The target is an AlpA family phage regulatory protein from bacteria: MSELRLYRLADIIGDKKQGIKPIIPVGRSSWYRGVQDGRYPKPVMLTKATPAWRSDEIDALIEKVSQESAAQR

The starting nanobody, numbered sequentially along its chain: EVQLAESGGGLVEPGGSLRLSCAASGRISNLFVMGWGRQAPGKQRELVATIFTNGYLRYVDSVKGRFTISRDNAKNTVYLQMNSLKPEDTAVYYCNALRFLEDGDLDSSWGQGTQVTVSS

Predicted structure:
Amino acid sequence: MSELRLYRLADIIGDKKQGIKPIIPVGRSSWYRGVQDGRYPKPVMLTKATPAWRSDEIDALIEKVSQESAAQR
Amino acid sequence: EVQLAESGGGLVEPGGSLRLSCAASGRISNLFVMGWGRQAPGKQRELVATIFTNGYLRYVDSVKGRFTISRDNAKNTVYLQMNSLKPEDTAVYYCNALRFLEDGDLDSSWGQGTQVTVSS
Repeated sequence: MSELRLYRLADIIGDKKQGIKPIIPVGRSSWYRGVQDGRYPKPVMLTKATPAWRSDEIDALIEKVSQESAAQR
Repeated sequence: EVQLAESGGGLVEPGGSLRLSCAASGRISNLFVMGWGRQAPGKQRELVATIFTNGYLRYVDSVKGRFTISRDNAKNTVYLQMNSLKPEDTAVYYCNALRFLEDGDLDSSWGQGTQVTVSS
């Protein structure tokens, strides 16, 4: 049982100025390229300018990467 | 490359406890998740517990309240404390580590596995 949370970009990739440690420590450009390419989940738009990401989709990304590696063995 | 060395598996009676350990070595500076998966005979490997660099913990529902993942940052070691073990927990348990690559892709590595057997 997982409680759904919404992450802002800084919650995912971190923000050194705010002291936020990353979940997935990639750069901003790499994150959005991955979103555009379908490698990372698409955001939910809280407002026209305010993207957020579902925690269950971040969890699913981790599972997908792990399962792809295990299947290749 | 990342090397993952698991230990702590064994045979235990239902209701018992085991503590698994996994030490990470090699090219570990870009690791951002460590965790544990398990694979029972004839089944697909499933992640059961993960710990993120920010301290967040995730568990599959079937182990919540019974398993606890923790990390010793000084030793680059993660632990899985398994309490109230059931026969359905019988599986090979694999350490898992995720890292980011230079091109921004994500990659994972798995250890050799350690057998956990819970016999009634």

Every structure and every effect on binding described here comes from computation, not from experiment.

What happens when the nanobody takes T53F+N96F+L98D, across CDR2 and CDR3? Predicted affinity decreases. Neither this design nor the starting one settles into a reliable position on the target, so contacts cannot explain the difference. The starting sequence remains the incumbent.

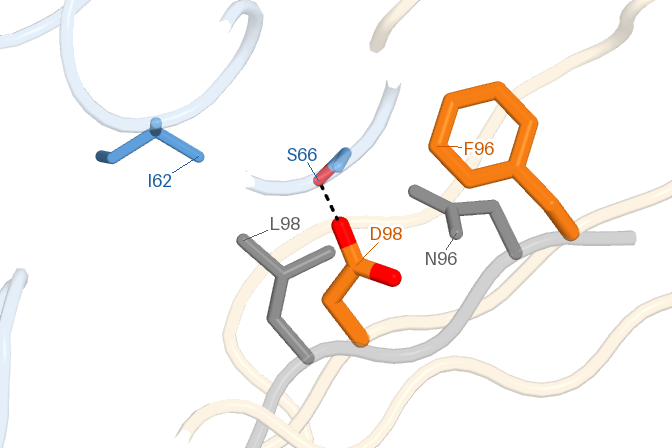
L98D and N96F near target I62 and S66, with old side chains in gray, new ones in orange and target residues in blue. The close-ups each come from a single predicted structure, whose polar contacts are dashed; the discussion ignores those that don't recur across predictions.

How does T53F do alone? It brings a predicted gain and becomes the incumbent. The nanobody now has a credible pose, although F53 makes no consistent contact with the target, so any help may be indirect. This points to N96F, L98D or both as the source of the previous loss.

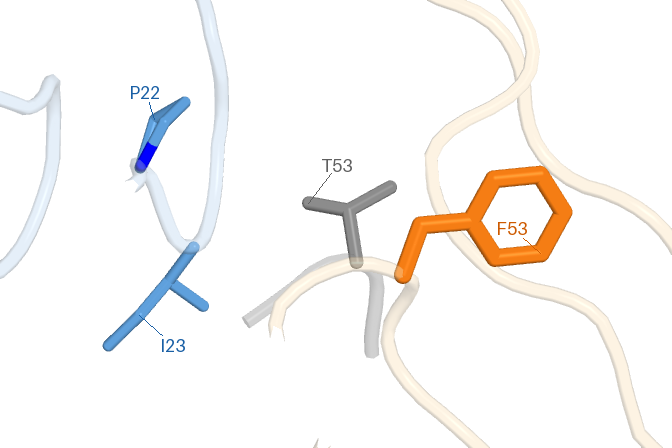
T53F with target P22 and I23.

What comes of adding Y56R+G104D+S108A? Predicted affinity increases, and all three are carried forward. In CDR2, Y56 rests against target Y7 and I23, whereas R56 hydrogen-bonds to Y7 and forms a salt bridge with target D59. Binder R58 trades its bond to Y7 for a salt bridge with target E63.

In CDR3, D104 keeps the glycine's backbone hydrogen bond to target Y40, adding a hydrogen bond to target S30 and a salt bridge with target R33. A108 gives up the serine's side-chain bonds but stays against target V65, its backbone still bonded to target S69. Better charge pairing is a plausible reason for the gain, though no single mutation can be credited.

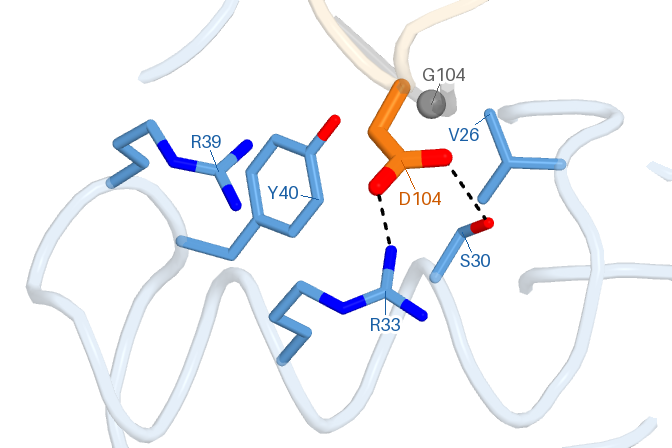
G104D with target V26, S30, R33, R39 and Y40.

What does F52Y do in CDR2? Predicted affinity holds about steady, and the incumbent stays. Both rings lie against target I23 and I62, and the tyrosine's hydroxyl adds a hydrogen bond to target D59. That bond may only repay the cost of taking the polar groups out of water.

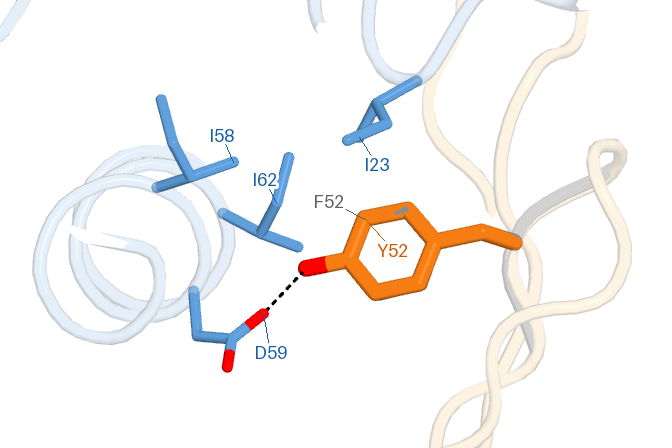
F52Y with target I23, I58, D59 and I62.

And F52Y+F53D+D103S? The result is a predicted loss. Y52 again reaches target D59, while neither residue at binder position 103 holds a contact. D53 gains a backbone hydrogen bond to target K21, but binder N54 stops packing against that lysine. Since F52Y is neutral alone, suspicion falls on the other two mutations.

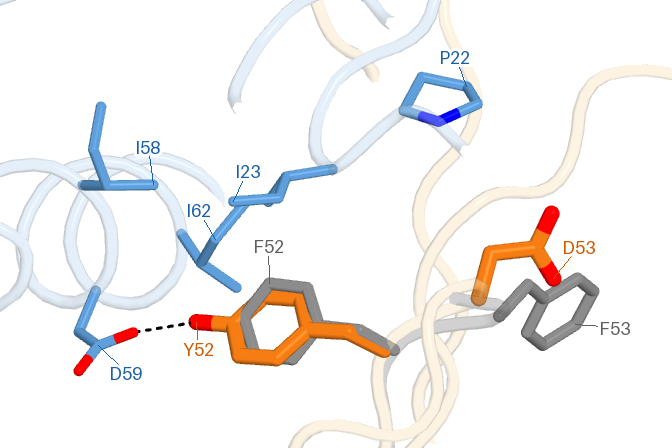
F52Y and F53D with target P22, I23, I58, D59 and I62.

How does CDR3 respond to N96L+D104S+D107F? Predicted affinity decreases sharply. L96 touches target S66 but cannot make the asparagine's hydrogen bond. S104 loses the aspartate's bonds to target S30, R33 and Y40, and F107 only grazes target V65, as D107 does. Binder R58 also loses its bridge to target E63, and binder L98 its packing on V65. The damage is too widespread to assign to one mutation.

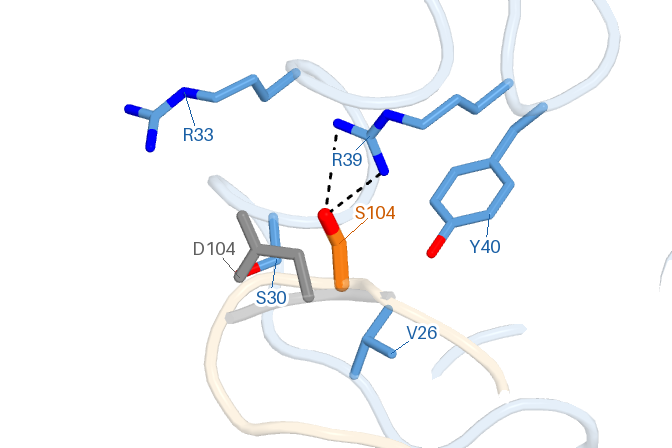
D104S with target V26, S30, R33, R39 and Y40.

What about D105R+D107E+A108V in the same loop? The predicted loss is large, and no dependable pose remains. In the incumbent, D105 forms a salt bridge with target R39, so an arginine here would probably face a like charge. Valine may also crowd the spot where A108 meets target V65 and S69, while D107 has little contact to lose.

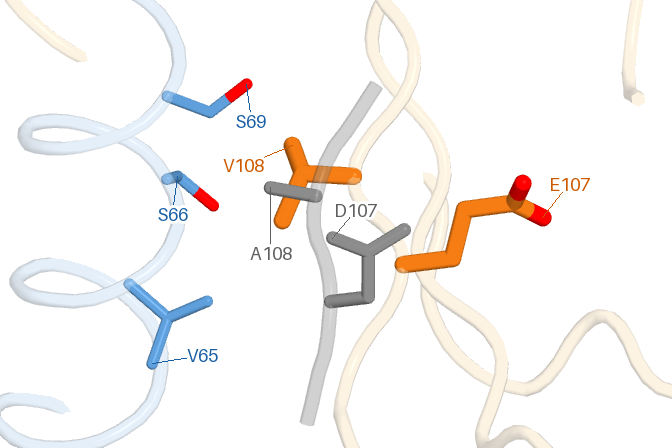
A108V and D107E with target V65, S66 and S69.

Where does D104E+D105N+A108R lead? To a steep decrease in predicted affinity, again without a trustworthy pose. The mutations lengthen the acid that reaches target S30 and R33, remove the charge paired with target R39, and put a long, charged side chain beside target V65. This design and the previous one both replace D105 and enlarge A108, so either change could be the shared problem.

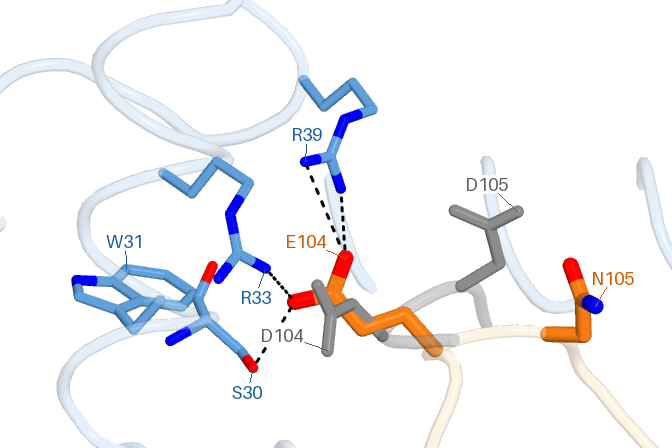
D104E and D105N with target S30, W31, R33 and R39.

What is the effect of V33I+R58K+L106F, one mutation in each CDR? Predicted affinity decreases greatly, and the pose becomes uncertain. In the incumbent, V33 sits on target I62, R58 bridges to target D59 and E63, and L106 nestles among target I24, Y40, L61 and V65. Each swap keeps the general chemistry, which suggests that shape matters at one or more of these sites.

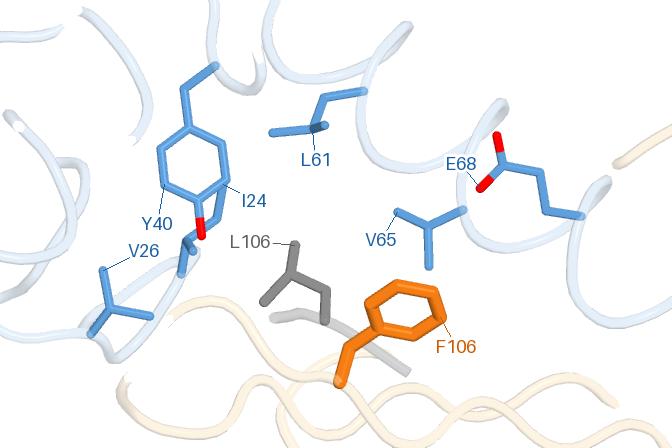
L106F with target I24, V26, Y40, L61, V65 and E68.

How does F52Y+L98V+F100V fare? It delivers a large predicted gain and becomes the incumbent. Y52 adds its hydrogen bond to target D59. In CDR3, V98 only brushes target I62 and V65, where the leucine packs, and V100 keeps the phenylalanine's contacts with target P25 and V26. Binder A108 now packs on target S66 while binder L47 leaves it, and framework K64 bonds to the backbone of target M1.

Because F52Y alone changes little, the gain probably involves one or both valines. Smaller side chains may let the loop seat better, though the contacts do not establish this.

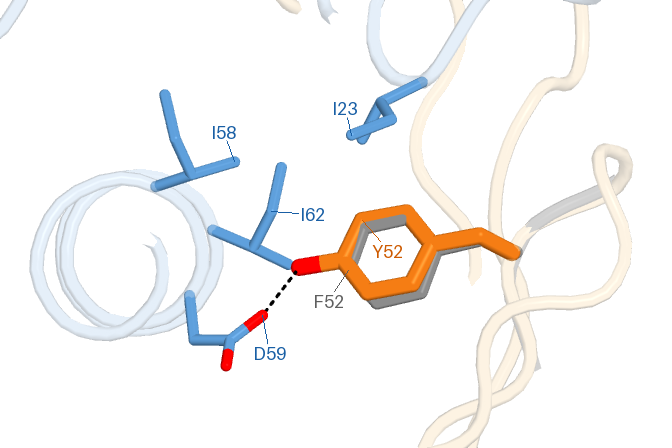
F52Y with target I23, I58, D59 and I62.

What does I28T+N30S+L31I do in CDR1? Predicted affinity is essentially unchanged, and the mutations are not kept. None of these binder positions has a lasting target contact before or after. Framework R45 is no longer close to the like charge of target R73, with no evident benefit.

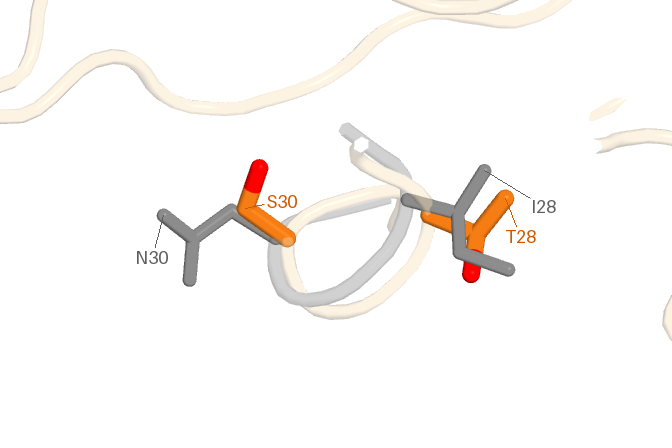
I28T and N30S, with no target residue close enough to draw.

What follows from N30S+Y52F+D104G, which restores two starting residues? Predicted affinity stays level, so the incumbent stands. Binder position 30 remains out of contact, and F52 keeps its packing without the bond to target D59. G104 drops the aspartate's contacts with target V26, G27 and S30 but retains the backbone bond to target Y40, while binder D103 gains one to target R39. In this background, neither the hydroxyl at 52 nor the acid at 104 appears essential.

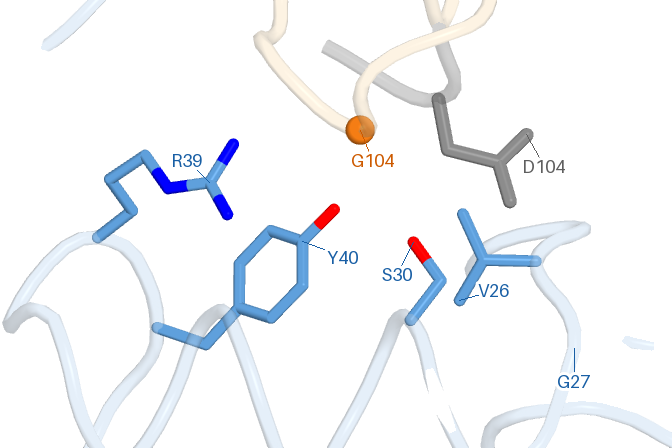
D104G with target V26, G27, S30, R39 and Y40.

How does F32T+V100A+D103E compare? It produces a large predicted loss. In CDR1, F32 covers target I24, P25 and I62, whereas T32 offers just a hydrogen bond to the backbone of target I23. A100 still touches target P25 but no longer V26, and E103 finds no stable partner. Binder N54 also lifts away from target K21, P22 and I23. A few contacts form elsewhere, but the lost hydrophobic cover likely outweighs them.

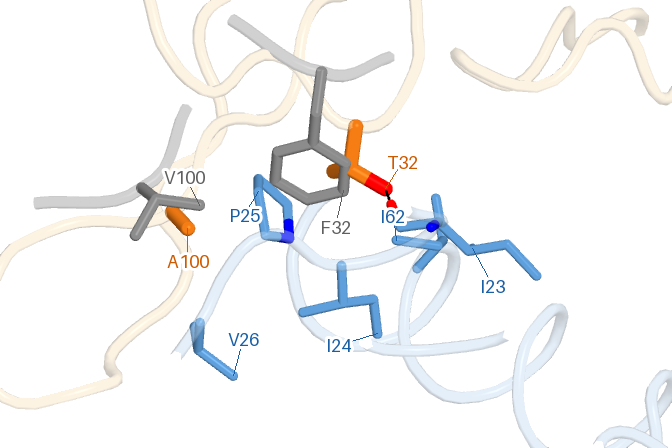
F32T and V100A with target I23, I24, P25, V26 and I62.

And F32V+Y52F+V100L? Predicted affinity decreases. V32 is hydrophobic but hardly reaches the patch that F32 covers, and binder N54 again loses target P22 and I23. L100 preserves the contacts with target P25 and V26, and F52 gives up only the bond to target D59. Losing the ring at 32 is the likeliest cause, although no design tests it alone.

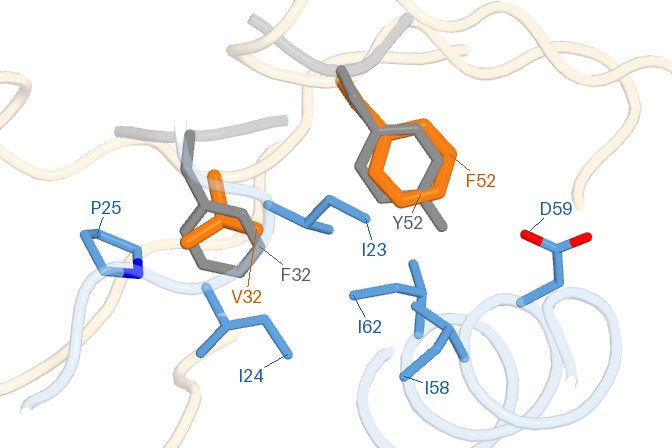
Y52F and F32V with target I23, I24, P25, I58, D59 and I62.

What does R58N change in CDR2? Predicted affinity barely moves, and the incumbent keeps its arginine. N58 still packs against target D59 but forms no salt bridge, and binder K64 loses its bond to target M1. Both interactions look dispensable here, perhaps because binder R56 already pairs with D59.

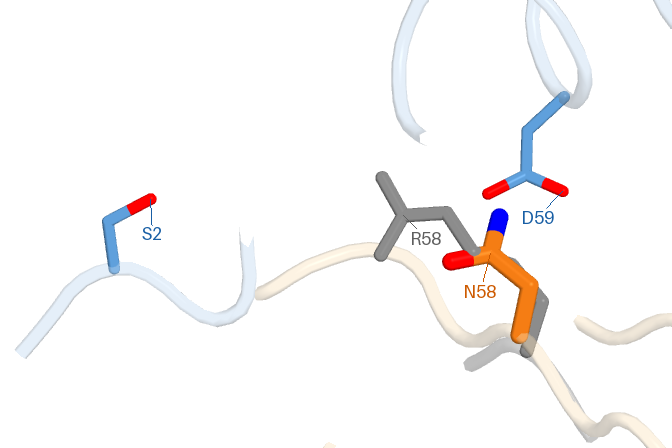
R58N with target S2 and D59.

How does I28T behave alone? There is no appreciable predicted gain or loss, and it is not adopted. Neither side chain engages the target consistently, in line with the earlier CDR1 design that includes this mutation.

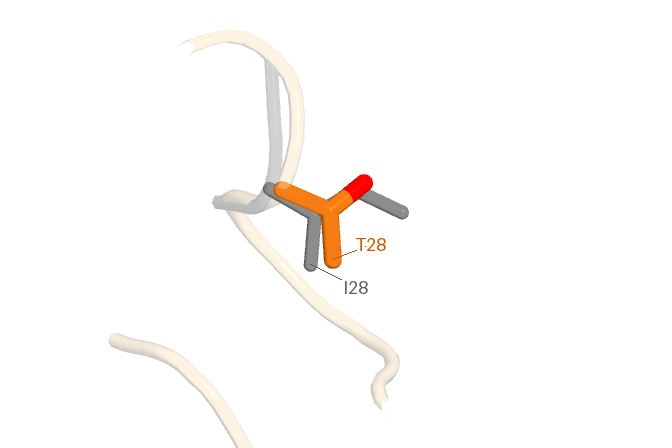
I28T, with no target residue near enough to show.

The best design overall carries F52Y+T53F+Y56R+L98V+F100V+G104D+S108A, with a large predicted gain over the start and a confidently modelled interface: EVQLAESGGGLVEPGGSLRLSCAASGRISNLFVMGWGRQAPGKQRELVATIYFNGRLRYVDSVKGRFTISRDNAKNTVYLQMNSLKPEDTAVYYCNAVRVLEDDDLDASWGQGTQVTVSS

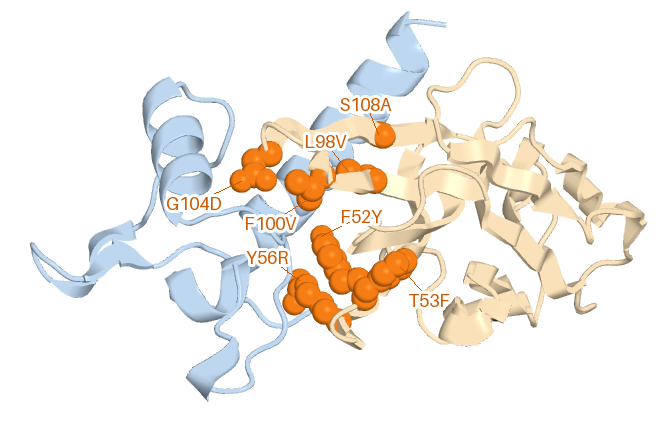
The final complex, with the target in pale blue, the binder in pale orange and side chains that differ from the start as orange spheres.

The predictions favor a binder that covers the target's hydrophobic I23 to V26 stretch and the helix face bearing L61, I62 and V65. On the nanobody, that means aromatic rings at 32 and 52, compact valines at 33, 98 and 100, and leucine at 106. Phenylalanine at 53 is favored too, despite having no steady contact.

Around this core, the preferred designs pair binder R56 with target D59 and Y7, binder D105 with target R39, and binder N96 with target S66. Binder N54 lies along target K21 to I23, while a small A108 and framework W110 sit against the helix near target S66 and S69. Position 104 accepts aspartate or glycine, both of which keep the backbone bond to target Y40, and position 58 accepts arginine or asparagine.

The predictions argue against shrinking F32, cutting position 100 to alanine, removing the acid at 105, or adding bulk at 106 and 108, though each warning rests on mutations made in combination. They also give little reason to chase an extra hydrogen bond at the edge of the core, or to vary binder positions 28, 30 and 31.